# Reshaping an antibody interface against a Rhodospirillales membrane protein

The starting design was an antibody Fv modelled against a membrane protein from Rhodospirillales, possibly a single domain of it. All structures and binding outcomes here were computed, not measured.

Target: MQWTWDDTKDRRNRAKHGLPLSMGEVGLNDPLAISVPDPHPDGDRWISICAVGGRTVVVVHTWPDDGDREEAVGRIISVRPATSHERKRYEDGG

Starting design: VH: EVQLQESGPGLVKPSQSLSLTCTVTGYSITSGYAWNWLRQLPGNKLEWMGYIAYNGFTYYNPSLKRRISITRDTSKNQFFLQLNSVTTEDTATYYCARDIAAGRLGAVYWGQGTSVTVSS VL: DIQMTQTTSSLSASLGDRVTISCRASQDISNFVNWYQQKPDGTVKLLIYYSYILYSGVPSRFSGSGSGTDYSLTISNLDQDDIATYFCQQNYGRLMTFGGGTKLEIK

Numbering runs sequentially along each chain, not by an antibody scheme. Antibody residues are marked VH or VL; all others are the target's.

VH covered the target loop around Pro31 and the stretch from Trp63 to Glu70. VL lay along the strand from Ile34 to Pro37 and reached Trp46, Arg89 and the C-terminal tail. Each new design was built on, and compared with, the best so far: the working design.

## Design 1

VH Tyr51Phe + VL Tyr50Glu + VL Tyr92Lys + VL Gly93Arg replaced a hydrogen bond to Pro31, a ring against Val36 and Pro37, a ring against Arg89, and a glycine grazing target Gly93. The predicted effect was strongly unfavorable for binding. No reliable pose emerged. Placing charges beside hydrophobic residues and lysine beside arginine may have contributed.

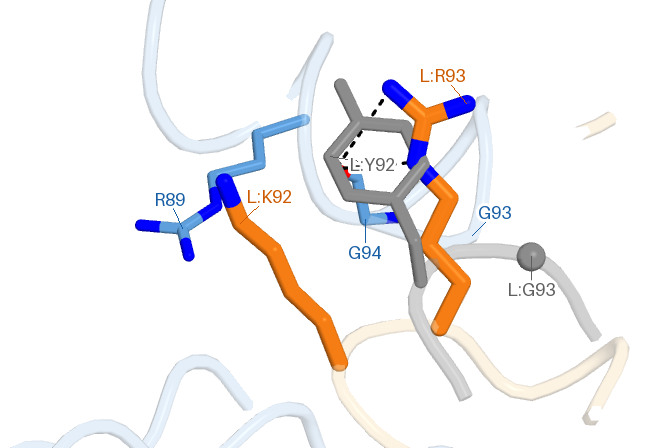
VL Tyr92Lys + VL Gly93Arg near target Arg89, Gly93 and Gly94, with old side chains gray, new ones orange and target residues blue. The close-ups each come from a single predicted structure, whose polar contacts are dashed; only those that persist from model to model count as bonds in the text.

## Design 2

VH Tyr54Phe + VL Arg94Asn changed a tyrosine hydrogen-bonded to Asn29 and an arginine touching Leu32, Tyr90 and target Gly93. The prediction put it level with the working design. Phenylalanine still met Asn29 and asparagine bonded to target Gly93, suggesting that the hydroxyl and long side chain were dispensable.

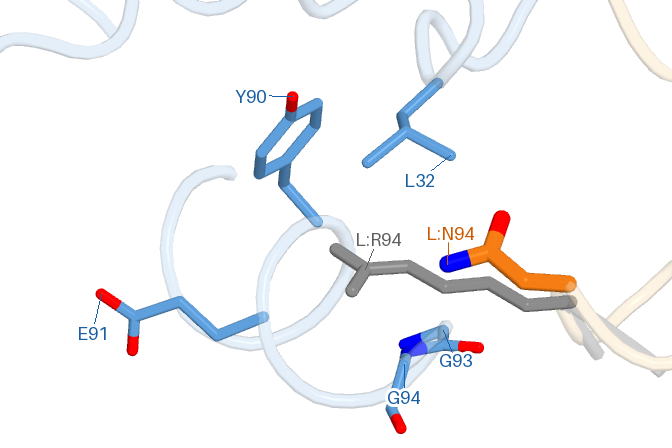
VL Arg94Asn near target Leu32, Tyr90 and Gly93.

## Design 3

VH Gly26Arg + VL Gly93Ile enlarged glycines that brushed Asp68 and target Gly93. Grafting them onto the working design loosened its predicted grip. Isoleucine rested against the tail, but arginine found no lasting partner and VH Tyr33 lost Gly67, perhaps because its loop needed glycine's flexibility.

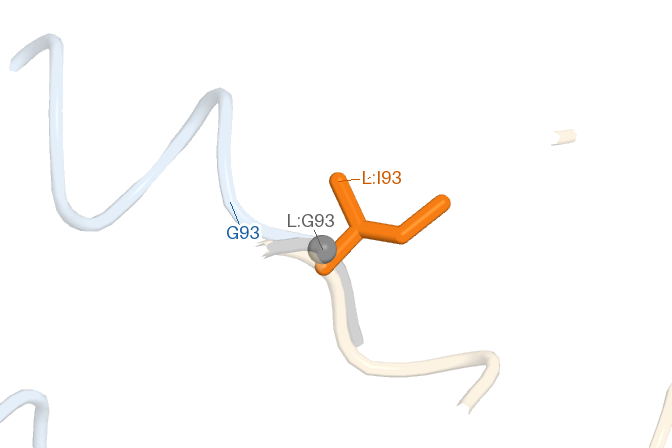
VL Gly93Ile beside target Gly93.

## Design 4

VH Leu105Phe + VL Ile53Pro + VL Tyr55Arg + VL Tyr92Lys altered contacts with Trp63, Pro37, Trp46 and Arg89; only VL Tyr55 had lacked a partner. For modelled binding, the set was highly detrimental. The complex could not be placed reliably, leaving the cause unclear, although VL Tyr92Lys recurred from design 1.

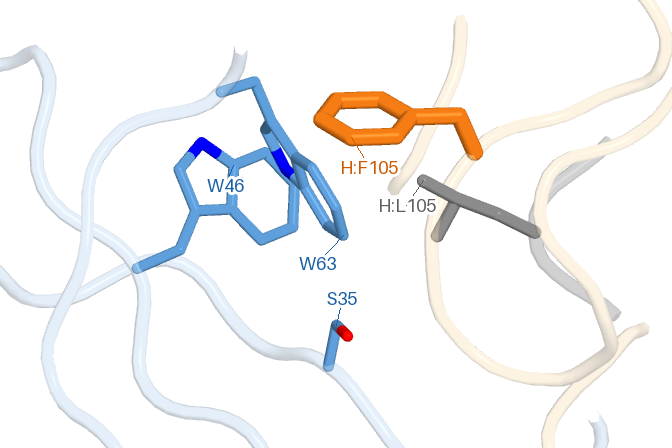
VH Leu105Phe laid onto the earlier pose, near target Ser35, Trp46 and Trp63.

## Design 5

VH Tyr33Phe + VH Leu105Ile changed a tyrosine touching Met1 and bonding to Gly67, and a leucine against Trp63. When modelled, the complex was about as stable as before. Phenylalanine lost those contacts and isoleucine moved to Trp46, so the tyrosine's hydrogen bond appeared nonessential.

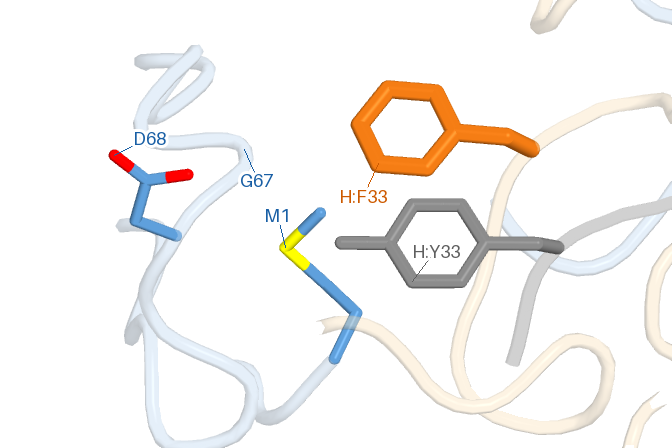
VH Tyr33Phe near target Met1, Gly67 and Asp68.

## Design 6

VH Tyr33Glu + VL Tyr52Trp replaced that same tyrosine and another that grazed Pro37. The computed effect on binding was very unfavorable. Tryptophan reached Pro39, but the pose shifted, glutamate scarcely met Gly67, and VH Arg98 lost its bond there. Repulsion from nearby Asp68 was a plausible cause.

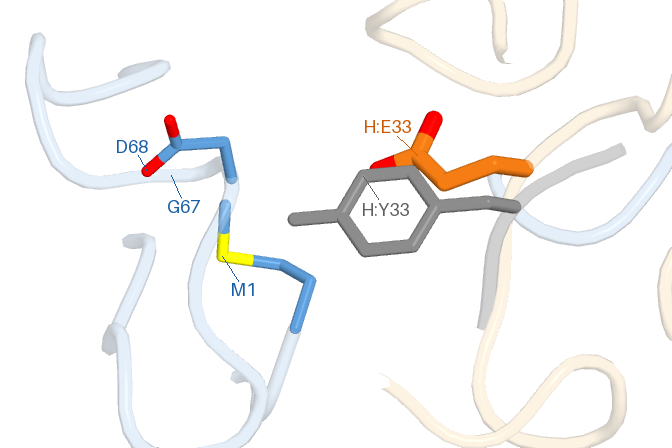
VH Tyr33Glu near target Met1, Gly67 and Asp68.

## Design 7

VL Phe32Leu + VL Tyr92Ala removed one ring lying on Ile34 and Val36 and another on Arg89. This design was predicted to fall far behind the working design. It gave no dependable pose, possibly because the smaller side chains covered too little surface.

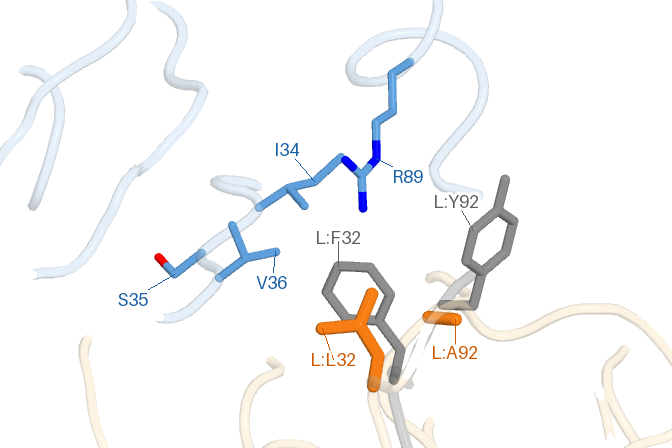
VL Phe32Leu + VL Tyr92Ala near target Ile34, Val36 and Arg89.

## Design 8

VH Tyr33Glu + VH Tyr51Gly replaced tyrosines bonded to the backbones of Gly67 and Pro31. Adding the pair greatly weakened the predicted grip. The pose was uncertain, but an acid near Asp68 and lost packing on Pro31 could both have hurt.

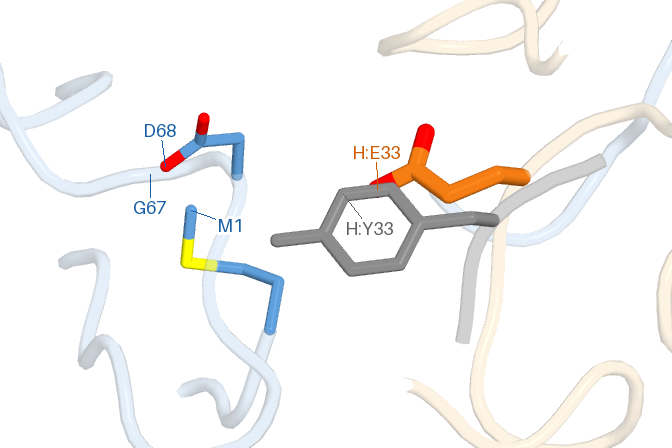
VH Tyr33Glu beside target Met1, Gly67 and Asp68.

## Design 9

VH Tyr54His + VH Ala101Arg changed partners of Asn29 and Trp63. The pair was beneficial for predicted binding, and this became the working design. Histidine bonded to the Asn29 backbone, while arginine lay against Trp63, bonded to its backbone and formed a salt bridge with Asp65. These polar contacts may have outweighed those lost at Met1.

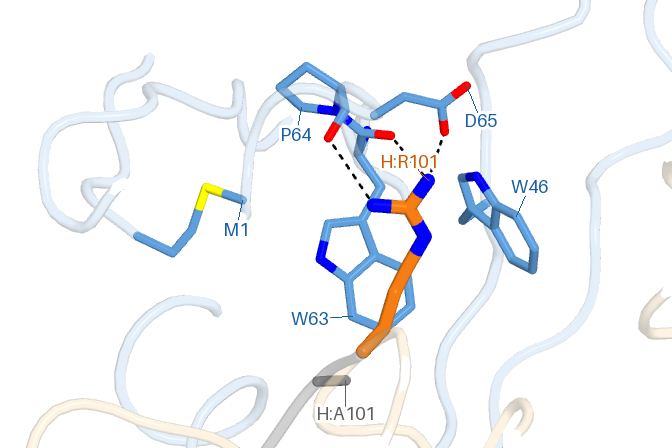
VH Ala101Arg near target Trp46, Trp63 and Asp65.

## Design 10

VH Ala34Asn + VH Arg104Ser replaced an alanine without a steady partner and an arginine close to the similarly charged Arg89. The modelled complex was stabilized, and both substitutions were carried forward. Asparagine bonded to the Pro31 backbone; serine made no lasting contact. The new bond, reduced repulsion or both could explain the gain.

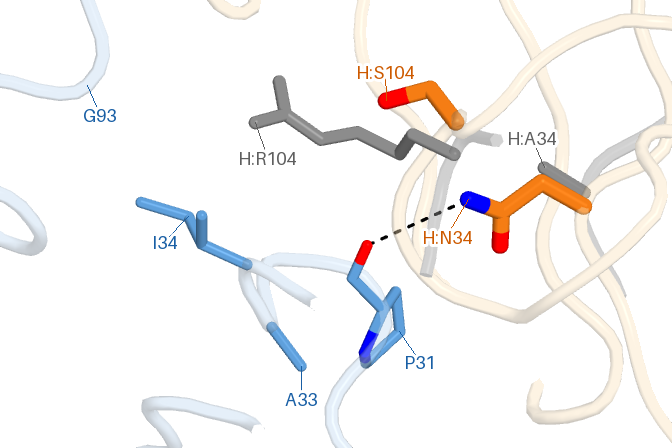
VH Ala34Asn + VH Arg104Ser near target Pro31, Ala33 and Ile34.

## Design 11

VH Tyr27Gln + VH Asn55Leu + VH Arg101Tyr + VL Tyr92Ser altered, respectively, packing along Asp68 to Glu70, glancing contacts with Asn29 and Pro31, packing on Trp46 and Trp63, and the Arg89 contact. The expected effect was strongly unfavorable for binding. No trustworthy pose remained, as in every earlier design that replaced VL Tyr92.

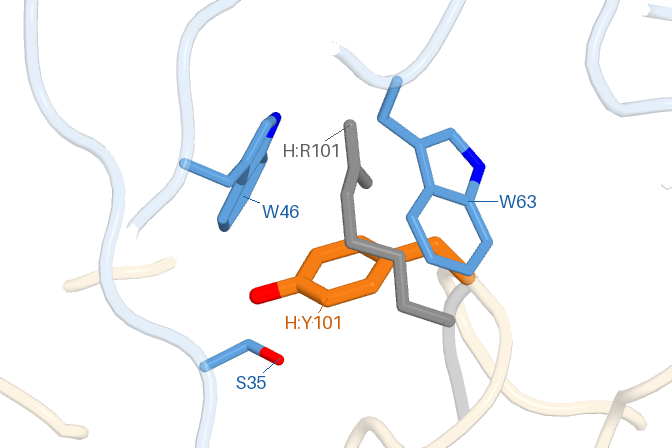
VH Arg101Tyr laid onto the earlier pose, near target Ser35, Trp46 and Trp63.

## Design 12

VH Ser31Glu + VH Tyr33Asp + VH Phe57Trp + VL Phe32Tyr changed hydrogen-bond partners of Glu70 and Gly67, a ring on Pro31 and Leu32, and a ring on Ile34 and Val36. It came out behind the working design in the prediction. The new tyrosine kept the strand contacts, but both hydrogen bonds and the ring's Leu32 contact disappeared. Added acids probably suited this acidic loop poorly.

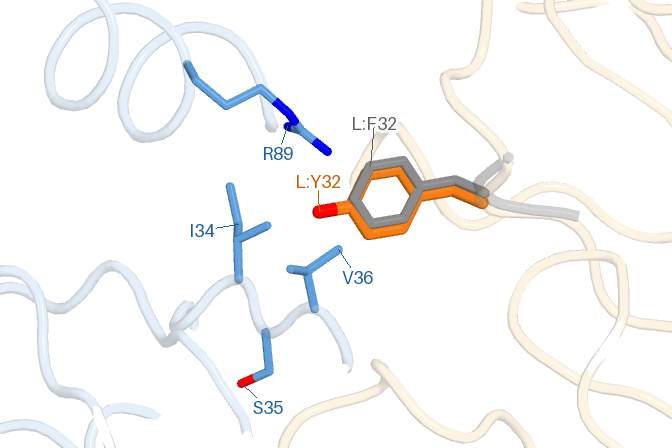
VL Phe32Tyr near target Ile34, Val36 and Arg89.

## Design 13

VH Tyr27Phe + VH Ser31Ile + VH Leu105Ile + VL Arg94Asn changed two neighbors of Glu70, a leucine on Ser35 and Trp46, and the arginine holding the tail. Grafting them on left the predicted grip essentially unchanged. The replacements still met Glu70, Trp46 and target Gly93, suggesting that packing mattered more here than particular hydrogen bonds.

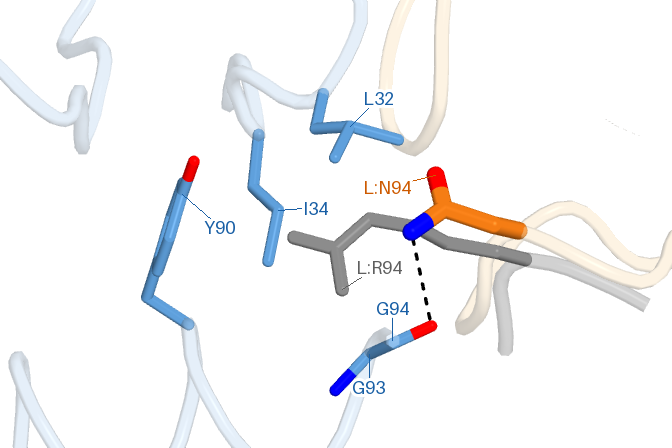
VL Arg94Asn near target Leu32, Tyr90 and Gly93.

## Design 14

VH Arg101His + VH Gly103Asn + VH Leu105Met + VL Tyr49Leu replaced three residues touching Trp46 and a glycine skimming Pro31 and Ala33. For computed binding, the set was neutral. Histidine retained Trp46 and Trp63, asparagine bonded to Ser35, methionine lost steady contact and leucine moved to Pro37. Gains and losses may have cancelled.

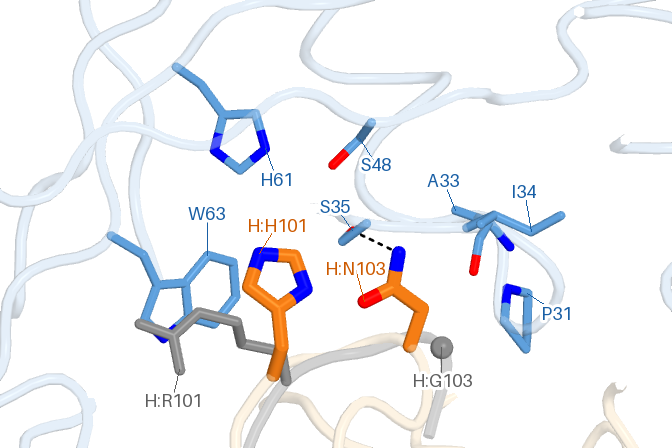
VH Arg101His + VH Gly103Asn near target Ala33, Ser35 and Trp63.

## Design 15

VL Phe32Gln + VL Asn91Asp changed the ring on Ile34 and Val36 and an asparagine with no regular partner. Modelled stability was largely unaffected. Aspartate stayed unengaged, while glutamine kept Val36 and bonded to Arg89. That tolerance hinted that design 7 had suffered more from losing VL Tyr92.

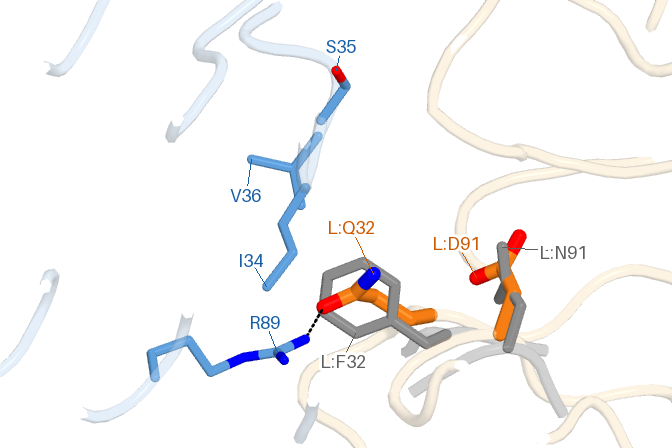
VL Phe32Gln + VL Asn91Asp near target Ile34, Val36 and Arg89.

## Design 16

VH Arg101Ala + VL Gly93Asn replaced the arginine on Trp46 and Trp63 and the glycine grazing the tail. The predicted effect was neutral for binding. Alanine still touched both tryptophans, and asparagine only brushed the tail. The arginine's Asp65 salt bridge was already absent from the working design, which may explain why it was dispensable.

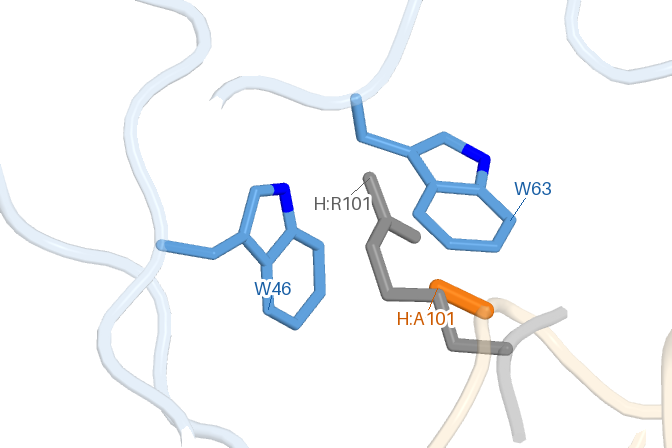
VH Arg101Ala near target Trp46 and Trp63.

## Design 17

VH Tyr59Leu + VH Ala102Pro + VH Ser104Arg + VL Tyr55Lys changed loosely engaged residues: the alanine brushed Leu28, Ala33, Ser35 and Trp63, the VL tyrosine grazed Asp68, and the others had no steady partners. It was predicted to come out ahead of the working design, and replaced it.

In a shifted pose, proline nestled against Leu28, His61 and Trp63, its backbone bonding to Ser35. Lysine formed salt bridges with Asp66 and Asp68. Leucine hardly reached Leu32, and the restored arginine lay on Ile34, again near Arg89. Closer packing and complementary charge probably helped, though no substitution was tested alone.

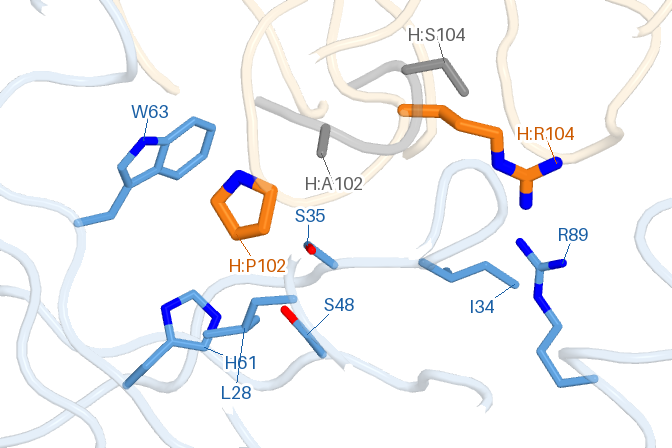
VH Ala102Pro + VH Ser104Arg near target Leu28, Ile34, His61, Trp63 and Arg89.

## The final design and what the predictions favor

Design 17 was best overall, with a confidently modelled interface and far better predicted binding than the start. It carried VH Ala34Asn + VH Tyr54His + VH Tyr59Leu + VH Ala101Arg + VH Ala102Pro + VL Tyr55Lys.

Final design: VH: EVQLQESGPGLVKPSQSLSLTCTVTGYSITSGYNWNWLRQLPGNKLEWMGYIAHNGFTLYNPSLKRRISITRDTSKNQFFLQLNSVTTEDTATYYCARDIRPGRLGAVYWGQGTSVTVSS VL: DIQMTQTTSSLSASLGDRVTISCRASQDISNFVNWYQQKPDGTVKLLIYYSYILKSGVPSRFSGSGSGTDYSLTISNLDQDDIATYFCQQNYGRLMTFGGGTKLEIK

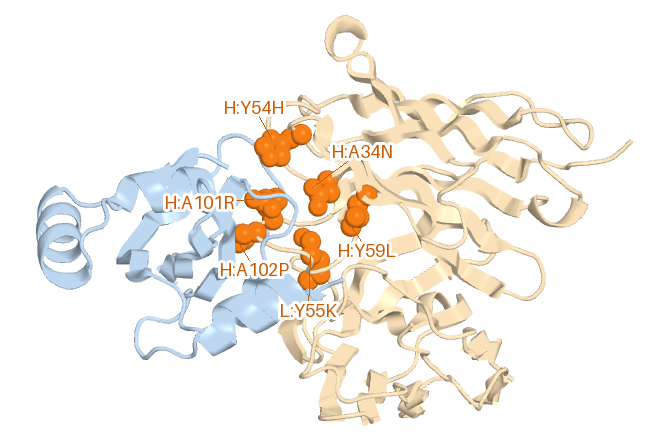
The final complex, with the target pale blue, the antibody pale orange and side chains that differ from the start as orange spheres.

The predictions favor keeping aromatic rings at VL Tyr92 against Arg89, VL Tyr50 against Val36 and Pro37, and VH Tyr51 against Pro31. Every design that replaced one fared far worse, though always alongside other substitutions. They also favor a hydrogen-bond donor at VH 34, compact nonpolar packing at VH 102, and a positive side chain at VL 55 facing Asp66 and Asp68, although arginine there did not rescue design 4.

VH 54, VH 101, VH 105, VL 32 and VL 94 each tolerated some alternatives. The changes to avoid are stripping those three tyrosines, adding acids at VH 31 or VH 33 beside the target's acidic loop, and, more tentatively, enlarging the glycine at VH 26.